# An antibody Fv against a DUF2188 domain

The binder covers a patch of β-strands and adjoining loops on the DUF2188 domain-containing protein from *Catellatospora*. This surface mixes arginines and glutamates with a methionine and several glycines, whose lack of side chains leaves the backbone accessible.

Target sequence: MQRTVYRVMPAGQKWELREGERVVASHDRKEDLVNQARQTARDSKPSQLVIHDGEGRVEDESTYQDDPFPPAG

Starting Fv: VH: QVQLQQSGPELVRPGASVKISCKASGYSFLENVMNWVKQRPGQGLEWIGWIFPLYGITKYNEKFKGKATLTVDKSSSTAFMQLSSLTSEDSAVYFCATWYGDDEIYWGQGTTVTVSS VL: DIVMTQAAFSNPVTLGTSASISCRSSKSLVNSKGKIYLYWYLQRPGQSPQLLIYRVSNRASGVPDRFSGSGSGTDFALRISRVEAEDVGVYYCGQSSHHPTTFGTGTKLELK

This is the structural model for those sequences.
């Protein structure tokens, strides 16, 4: 099962959320975009979210995957 | 091992353009920014900008907007810098450098550009 | 832009003794995450720069333990114990805590 990879990247004066090469959201404030990015990745499991800083370094990385054996219910 | 191999020296006329290359190997080229740095003879270092190869996203030092254009060829793991409207101020050694993680920085061997009047 | 200030020359040193090279920034290099992206590089004659120290005080891979970095805020230093002939060159500090990345003008290490 392939994971969807999301990246938060600086882009000019804004920040972009990318799914592969596609821009799926942008915000002026990084914190607002990161909040949206986490929700987007959680809603698209299995997924990975990579957050870059303003100089392009990887700042944080998270993986979202459903429990393969969830509680009955 | 990380290697950054730059193209050879360039002798160019004022007003022309030049494109120098930086071929990368030994790390994940697509997922790490490539930086470019200028060093004039006997002077310090000036950061020009970076490109994130996977997306082609760039960030430039304001001093070099309109002077430098950064591109990549993903299939050959090669970064390029084009310098336009050359003047004697552009005569320098130019380095590519990658941040492989925040704790490893690797530099190419440098490319000398000489703008002769 | 953040100005990084270095003296053009170190005090001349005798082989086997210590050298210290200072770097001062025009603004605190503590970023919004509390990190300091302050680096030290050595450029030997005819060579490209080589990373010595990252994030103030961490030695890069393969760098001898006689190199050490220290400092905080705006004041930083590189110390070289037991200077060897191969340590001759120009030392640059550089910062990437704030856009744009900037470098000091370099300090040339001279031997007596």
């Amino acid at each position: 099962m392939q994971r969807t990879v999301y990246r938060v990247m600086p882009a000019g004066q804004k920040w972009e959320l990318r799914e592969g090469e596609r821009v799926v959201a942008s915000h002026d404030r990084k914190e607002d975009l990161v909040n949206q990015a986490r929700q987007t990745a959680r809603d698209s499991k299995p997924s990975q979210l990579v957050i870059h800083d303003g100089e392009g370094r990887v700042e944080d990385e998270s993986t979202y995957q459903d429990d393969p054996f969830p509680p009955a219910g | 091992q990380v290697q950054l191999q730059q193209s050879g020296p360039e002798l160019v006329r004022p007003g022309a353009s030049v494109k120098i290359s930086c071929k990368a190997s030994g790390y994940s080229f697509l997922e790490n920014v490539m930086n470019w740095v200028k060093q004039r003879p006997g002077q310090g270092l000036e950061w020009i900008g970076w490109i994130f190869p996977l997306y082609g996203i760039t960030k430039y030092n304001e001093k070099f907007k309109g002077k430098a254009t950064l591109t990549v060829d993903k299939s050959s793991s090669t970064a390029f810098m084009q310098l336009s409207s050359l003047t004697s101020e552009d005569s320098a050694v130019y380095f590519c450098a990658t941040w492989y993680g925040d704790d490893e920085i690797y530099w190419g061997q440098g490319t000398t550009v000489t703008v002769s009047s | 832009d953040i100005v990084m200030t270095q003296a053009a020359f170190s005090n001349p040193v005798t082989l086997g003794t210590s050298a210290s090279i200072s770097c001062r920034s025009s603004k605190s290099l503590v970023n919004s995450k509390g990190k300091i992206y302050l680096y030290w590089y050595l450029q030997r004659p005819g060579q490209s720069p080589q990373l010595l120290i990252y994030r103030v005080s961490n030695r890069a891979s393969g760098v001898p333990d006689r190199f050490s970095g220290s400092g905080s805020g705006t004041d930083f230093a590189l110390r070289i114990s037991r200077v060897e002939a191969e340590d001759v060159g120009v030392y640059y500090c550089g910062q990437s805590s704030h856009h744009p990345t900037t470098f000091g003008t370099g300090t040339k290490l001279e031997l007596k």

All structures and binding effects here are model predictions, and experiments might show something different. Binder residues carry H: (heavy chain) or L: (light chain), while target residues have no prefix. Numbering is sequential along each chain.

At the start, CDR-H2 supplies most of the interface, with H:W50, H:F52 and H:Y55 lying against the target, while the light chain meets R57 and E59. Each design is made from, and compared with, the best so far, called the reference.

## Design 1: H:S28→N

H:S28→N leaves the predicted likelihood of binding about the same. Neither side chain at this CDR-H1 position keeps contact with the target. The salt bridge from L:K33 to E59 disappears, which suggests it contributes little. The starting Fv remains the reference.

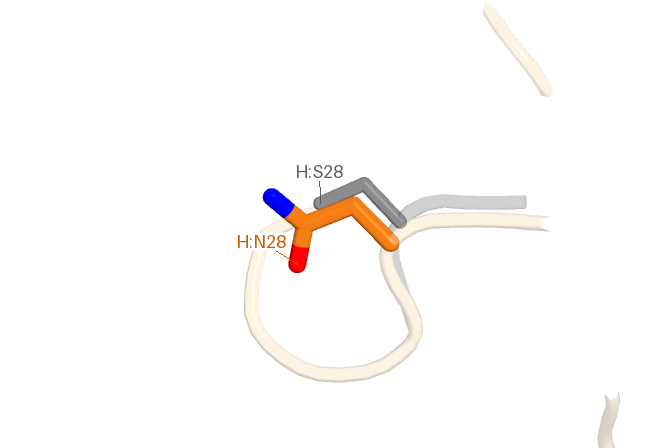
H:S28→N, with the old side chain gray and the new one orange; target residues, blue in close-ups, are too distant to appear here. In every panel, a dashed line is a polar contact in that particular model; the discussion ignores those that don't recur across predictions.

## Design 2: H:F52→R

With H:F52→R, the Fv is far less likely to bind, by the model. The CDR-H2 phenylalanine rests against R7, M9 and H52 of the target, whereas the variant cannot be placed reliably. Arginine probably sacrifices ring packing while bringing positive charge next to R7. Phenylalanine stays.

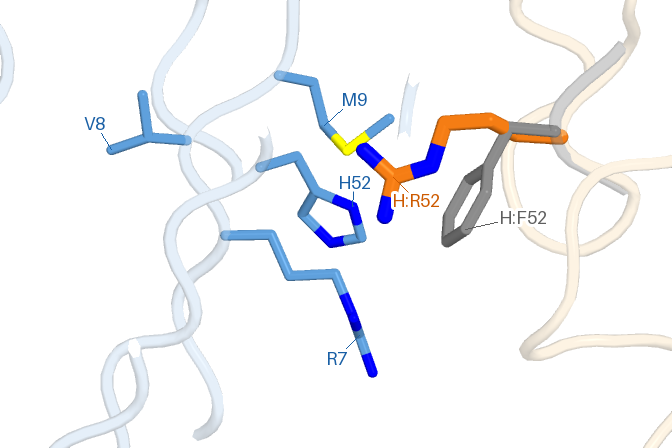
H:F52→R, overlaid on the reference pose, with target R7, V8, M9 and H52.

## Design 3: H:E31→D

The model finds H:E31→D about as likely to bind as the reference. Both acids form a salt bridge from CDR-H1 to R7, so this pairing apparently tolerates a shorter side chain. The mutation is not kept.

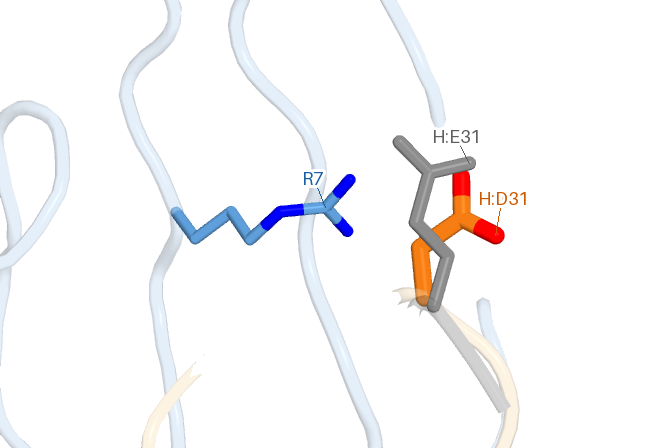
H:E31→D beside target R7.

## Design 4: H:Y100→E

H:Y100→E makes binding more likely, by the model, and gives a new reference. Neither residue at this CDR-H3 position touches the target consistently, and neighbouring H:W99 stops packing against R57. The contacts do not explain the gain.

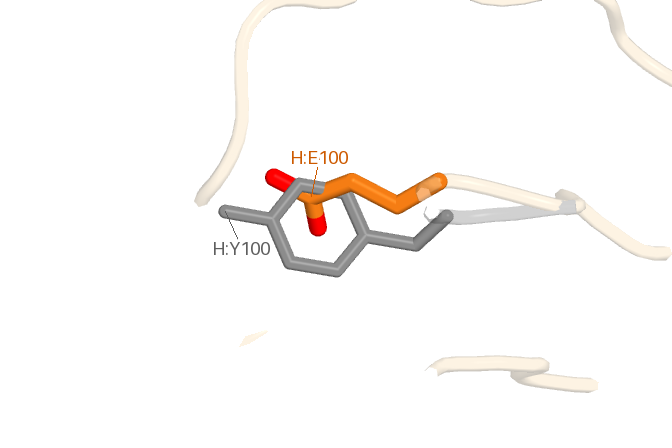
H:Y100→E, with no target residue near enough to draw.

## Design 5: H:E31→Y and H:L54→Q

Together, H:E31→Y and H:L54→Q make predicted binding far less likely, and both are discarded. In the reference, H:E31 pairs with R7, while H:L54 in CDR-H2 only grazes R7 and E21. The variant has no dependable pose. Losing the charge pair may hurt, but the two mutations cannot be separated.

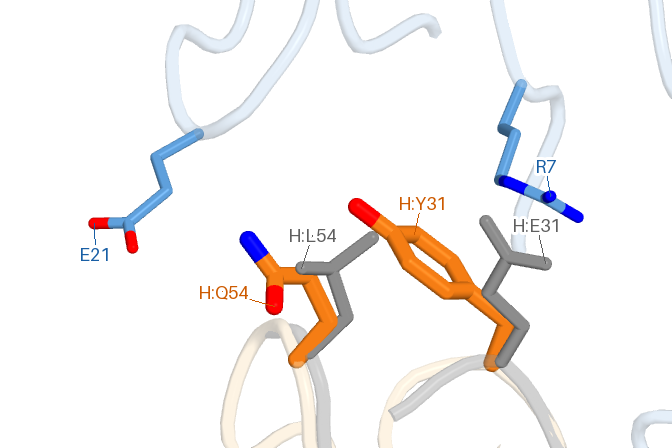
H:E31→Y and H:L54→Q with target R7 and E21.

## Design 6: H:V33→I and H:Y55→M

The Fv carrying H:V33→I and H:Y55→M is much less likely to bind, by the model. In CDR-H1, isoleucine lies against G56 as valine does. H:Y55 spans R7, M9, R18, G20 and E21 and hydrogen-bonds to the G20 backbone; methionine loses that bond and the M9 and E21 contacts. This plausibly costs binding, although the bulkier isoleucine may contribute. The reference stands.

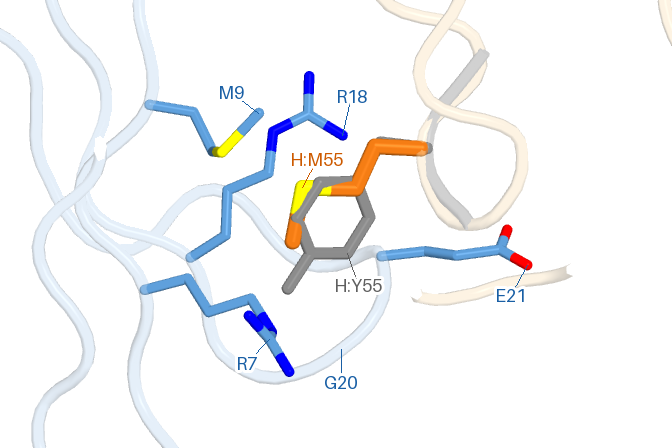
H:Y55→M among target R7, M9, R18, G20 and E21.

## Design 7: H:I57→S and L:S96→L

Combining H:I57→S with L:S96→L sharply lowers the modelled chance of binding. Beforehand, H:I57 in CDR-H2 touches M9, and L:S96 in CDR-L3 hydrogen-bonds through its backbone to R57. Afterwards, the pose is uncertain. Serine may give up hydrophobic contact, or leucine may crowd R57. Neither is retained.

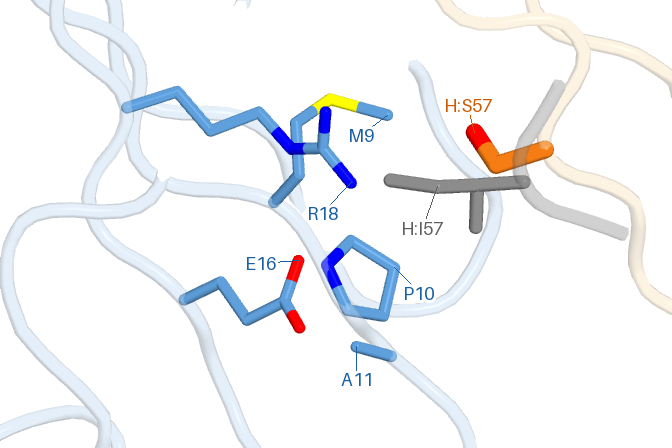
H:I57→S near target M9, P10, E16 and R18.

## Design 8: L:Y37→F

After L:Y37→F, binding is predicted to be about as likely as before. Either ring at this CDR-L1 position lies against R57, so the hydroxyl seems dispensable. The reference keeps tyrosine.

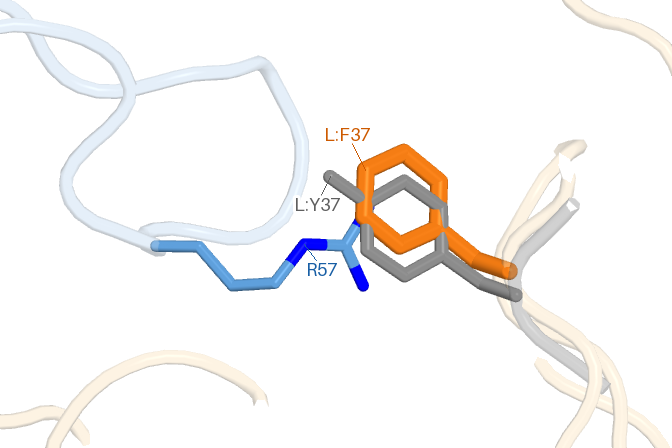
L:Y37→F beside target R57.

## Design 9: H:Y55→A

H:Y55→A is less likely to bind, by the model, and is dropped. Of the tyrosine's partners, alanine reaches only R18, and the hydrogen bond to G20 is gone. New packing of H:E31 against R7 and H:L54 against G20 may partly offset the missing ring.

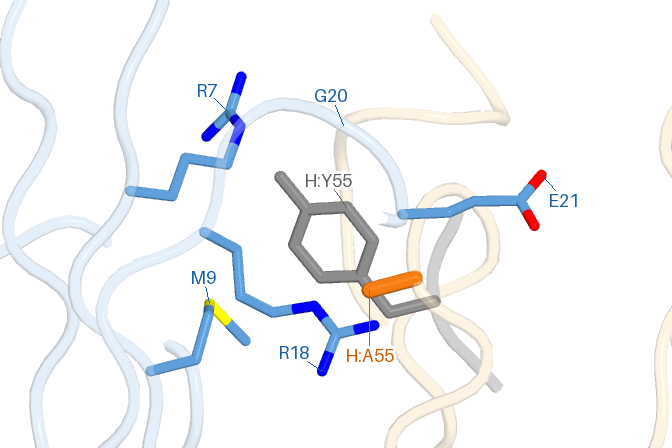
H:Y55→A with target R7, M9, R18, G20 and E21.

## Design 10: H:W50→T

By the model, binding becomes far less likely with H:W50→T. Tryptophan covers P10, E55 and G56 and hydrogen-bonds to the E55 backbone. No trustworthy pose emerges for threonine, which is probably too small to bridge strand and loop in the same way. Tryptophan stays.

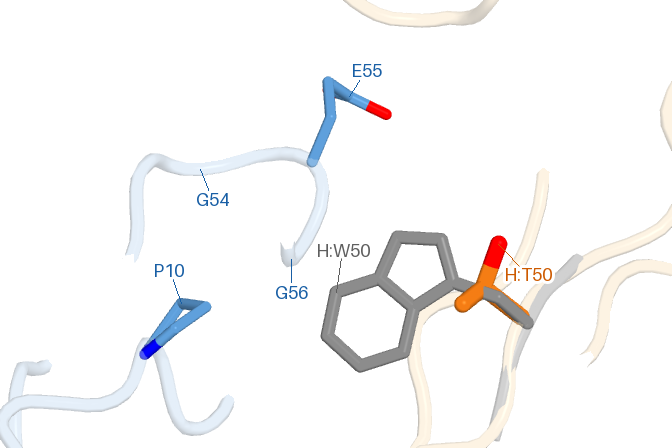
H:W50→T, overlaid on the reference pose, with target P10, G54, E55 and G56.

## Design 11: H:D102→N

H:D102→N raises the predicted likelihood of binding and is carried forward. The CDR-H3 aspartate has no lasting target contact, whereas asparagine hydrogen-bonds to the V58 backbone. The two are similar in size, but an amide can donate a hydrogen bond and a carboxylate cannot, which may explain the gain.

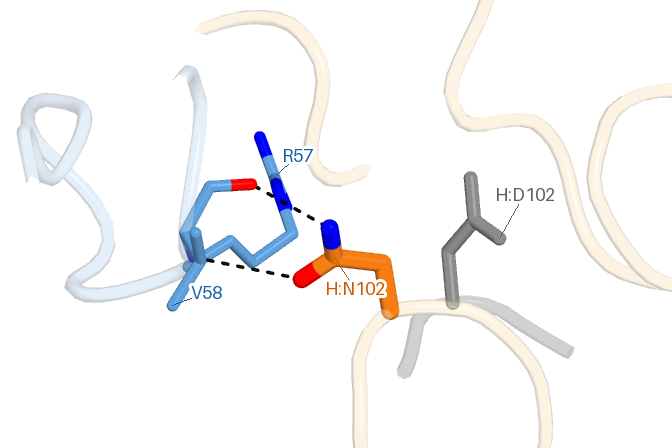
H:D102→N beside target R57 and V58.

## Design 12: H:W99→R and H:E104→P

With H:W99→R and H:E104→P, the Fv is more likely to bind, by the model, and becomes the reference. Neither old CDR-H3 residue holds a target contact at this stage, nor does the proline. Arginine hydrogen-bonds to the E55 backbone, despite sitting near the like charge of R57. Further hydrogen bonds appear from H:W50 to E55 and from L:S96 to R57. These bonds may outweigh the repulsion, and proline may stiffen the loop, but neither mutation can be credited alone.

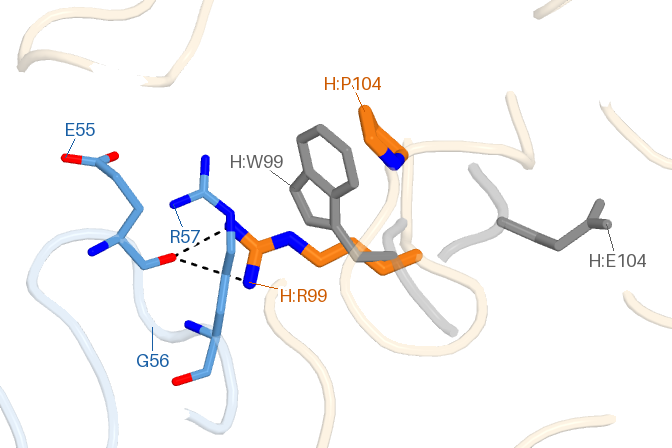
H:W99→R and H:E104→P with target E55, G56 and R57.

## Design 13: H:G56→A and L:S32→D

Pairing H:G56→A with L:S32→D makes no clear difference to predicted binding. These CDR-H2 and CDR-L1 positions lack persistent target contacts before and after. The reference is unchanged.

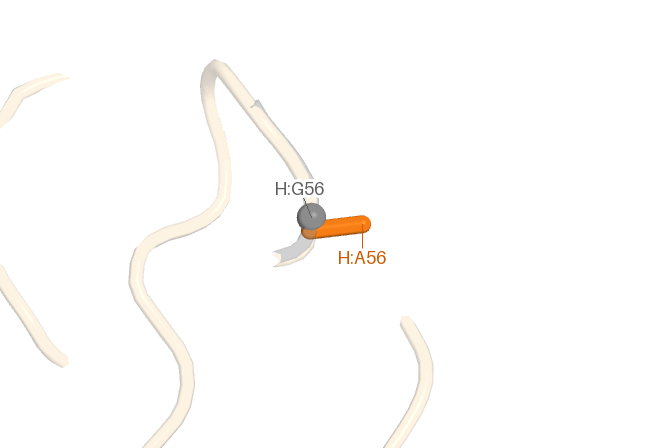
H:G56→A, with no target residue within drawing range.

## Design 14: H:Y55→W and L:Y37→I

The model rates H:Y55→W with L:Y37→I far less likely to bind, so neither is kept. Tryptophan retains R7, M9, R18 and the G20 hydrogen bond, but no longer packs against G20 or E21. Isoleucine still meets R57. H:W50 gains contact with M9 and loses its added bond to E55. A poorer fit of the larger ring, or loss of the aromatic face beside R57, could be responsible.

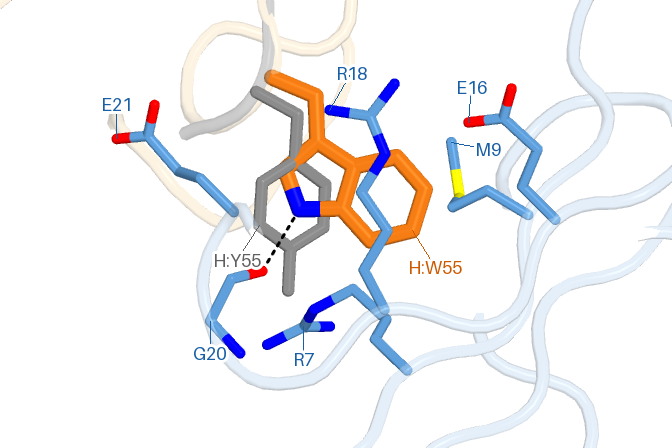
H:Y55→W among target R7, M9, E16, R18, G20 and E21.

## Design 15: H:G56→A

On its own, H:G56→A is about as likely to bind as the reference, by the model. Alanine, like glycine, makes no stable target contact. H:N102 gains packing against V58 without evident benefit, and glycine stays.

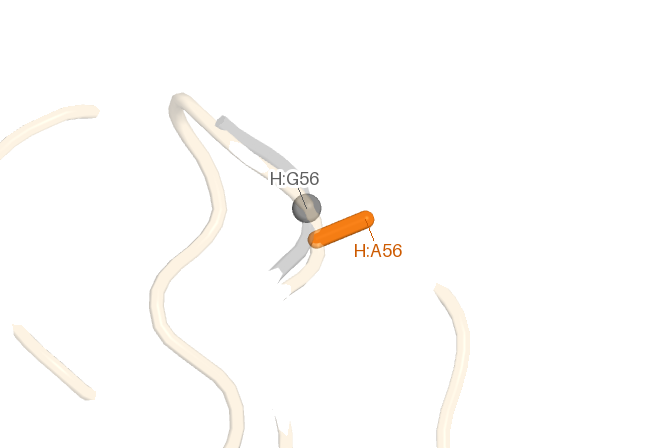
H:G56→A alone, with no target residue close enough to show.

## Design 16: H:E31→Q and H:Y55→D

H:E31→Q plus H:Y55→D makes binding less likely in the model, and the pair is dropped. Neutral glutamine loses the salt bridge and merely brushes R7. Aspartate touches only R18, to which its backbone hydrogen-bonds, while H:L54 gains packing against R7. The lost charge pair and the lost ring are both plausible causes.

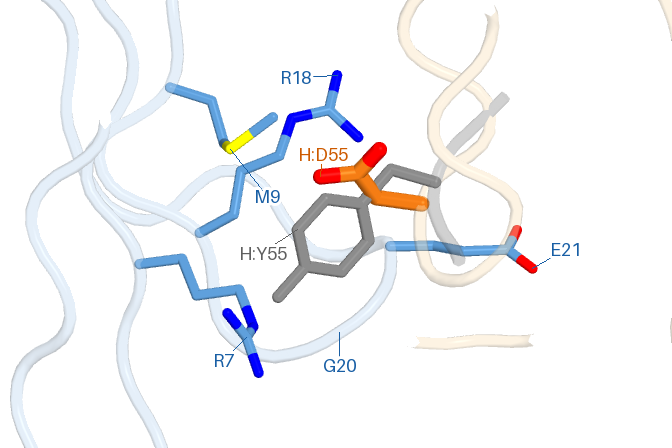
H:Y55→D with target R7, M9, R18, G20 and E21.

## The resulting Fv

Design 12 is the best overall, carrying H:W99→R, H:Y100→E, H:D102→N and H:E104→P, all in CDR-H3. By the model, it is far more likely to bind than the starting Fv, and its interface is predicted with confidence.

Final sequence: VH: QVQLQQSGPELVRPGASVKISCKASGYSFLENVMNWVKQRPGQGLEWIGWIFPLYGITKYNEKFKGKATLTVDKSSSTAFMQLSSLTSEDSAVYFCATREGNDPIYWGQGTTVTVSS VL: DIVMTQAAFSNPVTLGTSASISCRSSKSLVNSKGKIYLYWYLQRPGQSPQLLIYRVSNRASGVPDRFSGSGSGTDFALRISRVEAEDVGVYYCGQSSHHPTTFGTGTKLELK

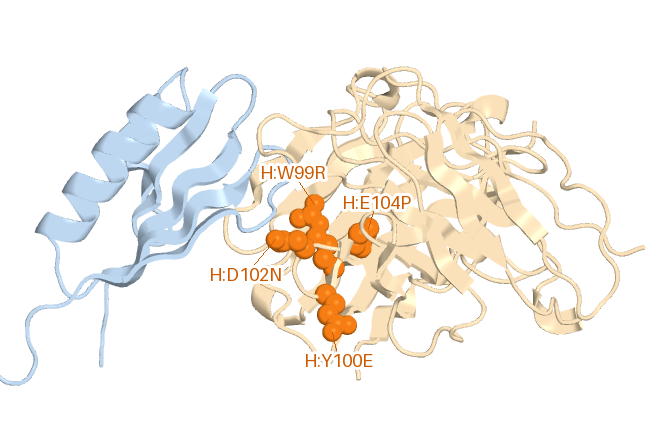
The whole final complex, with the target pale blue, the binder pale orange and side chains that differ from the start as orange spheres.

## What this target wants from a binder

The predictions favor an aromatic core in CDR-H2: H:W50 across P10 and the E55 loop, H:F52 against R7 and M9, and H:Y55 reaching the G20 backbone. Around it, the favored design keeps hydrophobic H:I57 on M9 and complementary charges, with an acid at H:31 for R7, H:K59 for E55 and framework H:K74 for E21. R57 meets small L:S96 and a ring at L:37, where tyrosine and phenylalanine serve about equally.

In CDR-H3, the predictions favor polar side chains that reach target backbone: H:N102 at V58, and H:R99, tested only alongside H:P104, at E55. They also favor H:E100, for reasons the contacts leave open.

The changes to avoid, by the model, are shrinking H:W50 or H:Y55 and putting arginine at H:52. Paired mutations that remove the H:31 acid, otherwise replace H:Y55, or alter H:I57 with L:S96 also fare poorly, though each mutation's share is unresolved.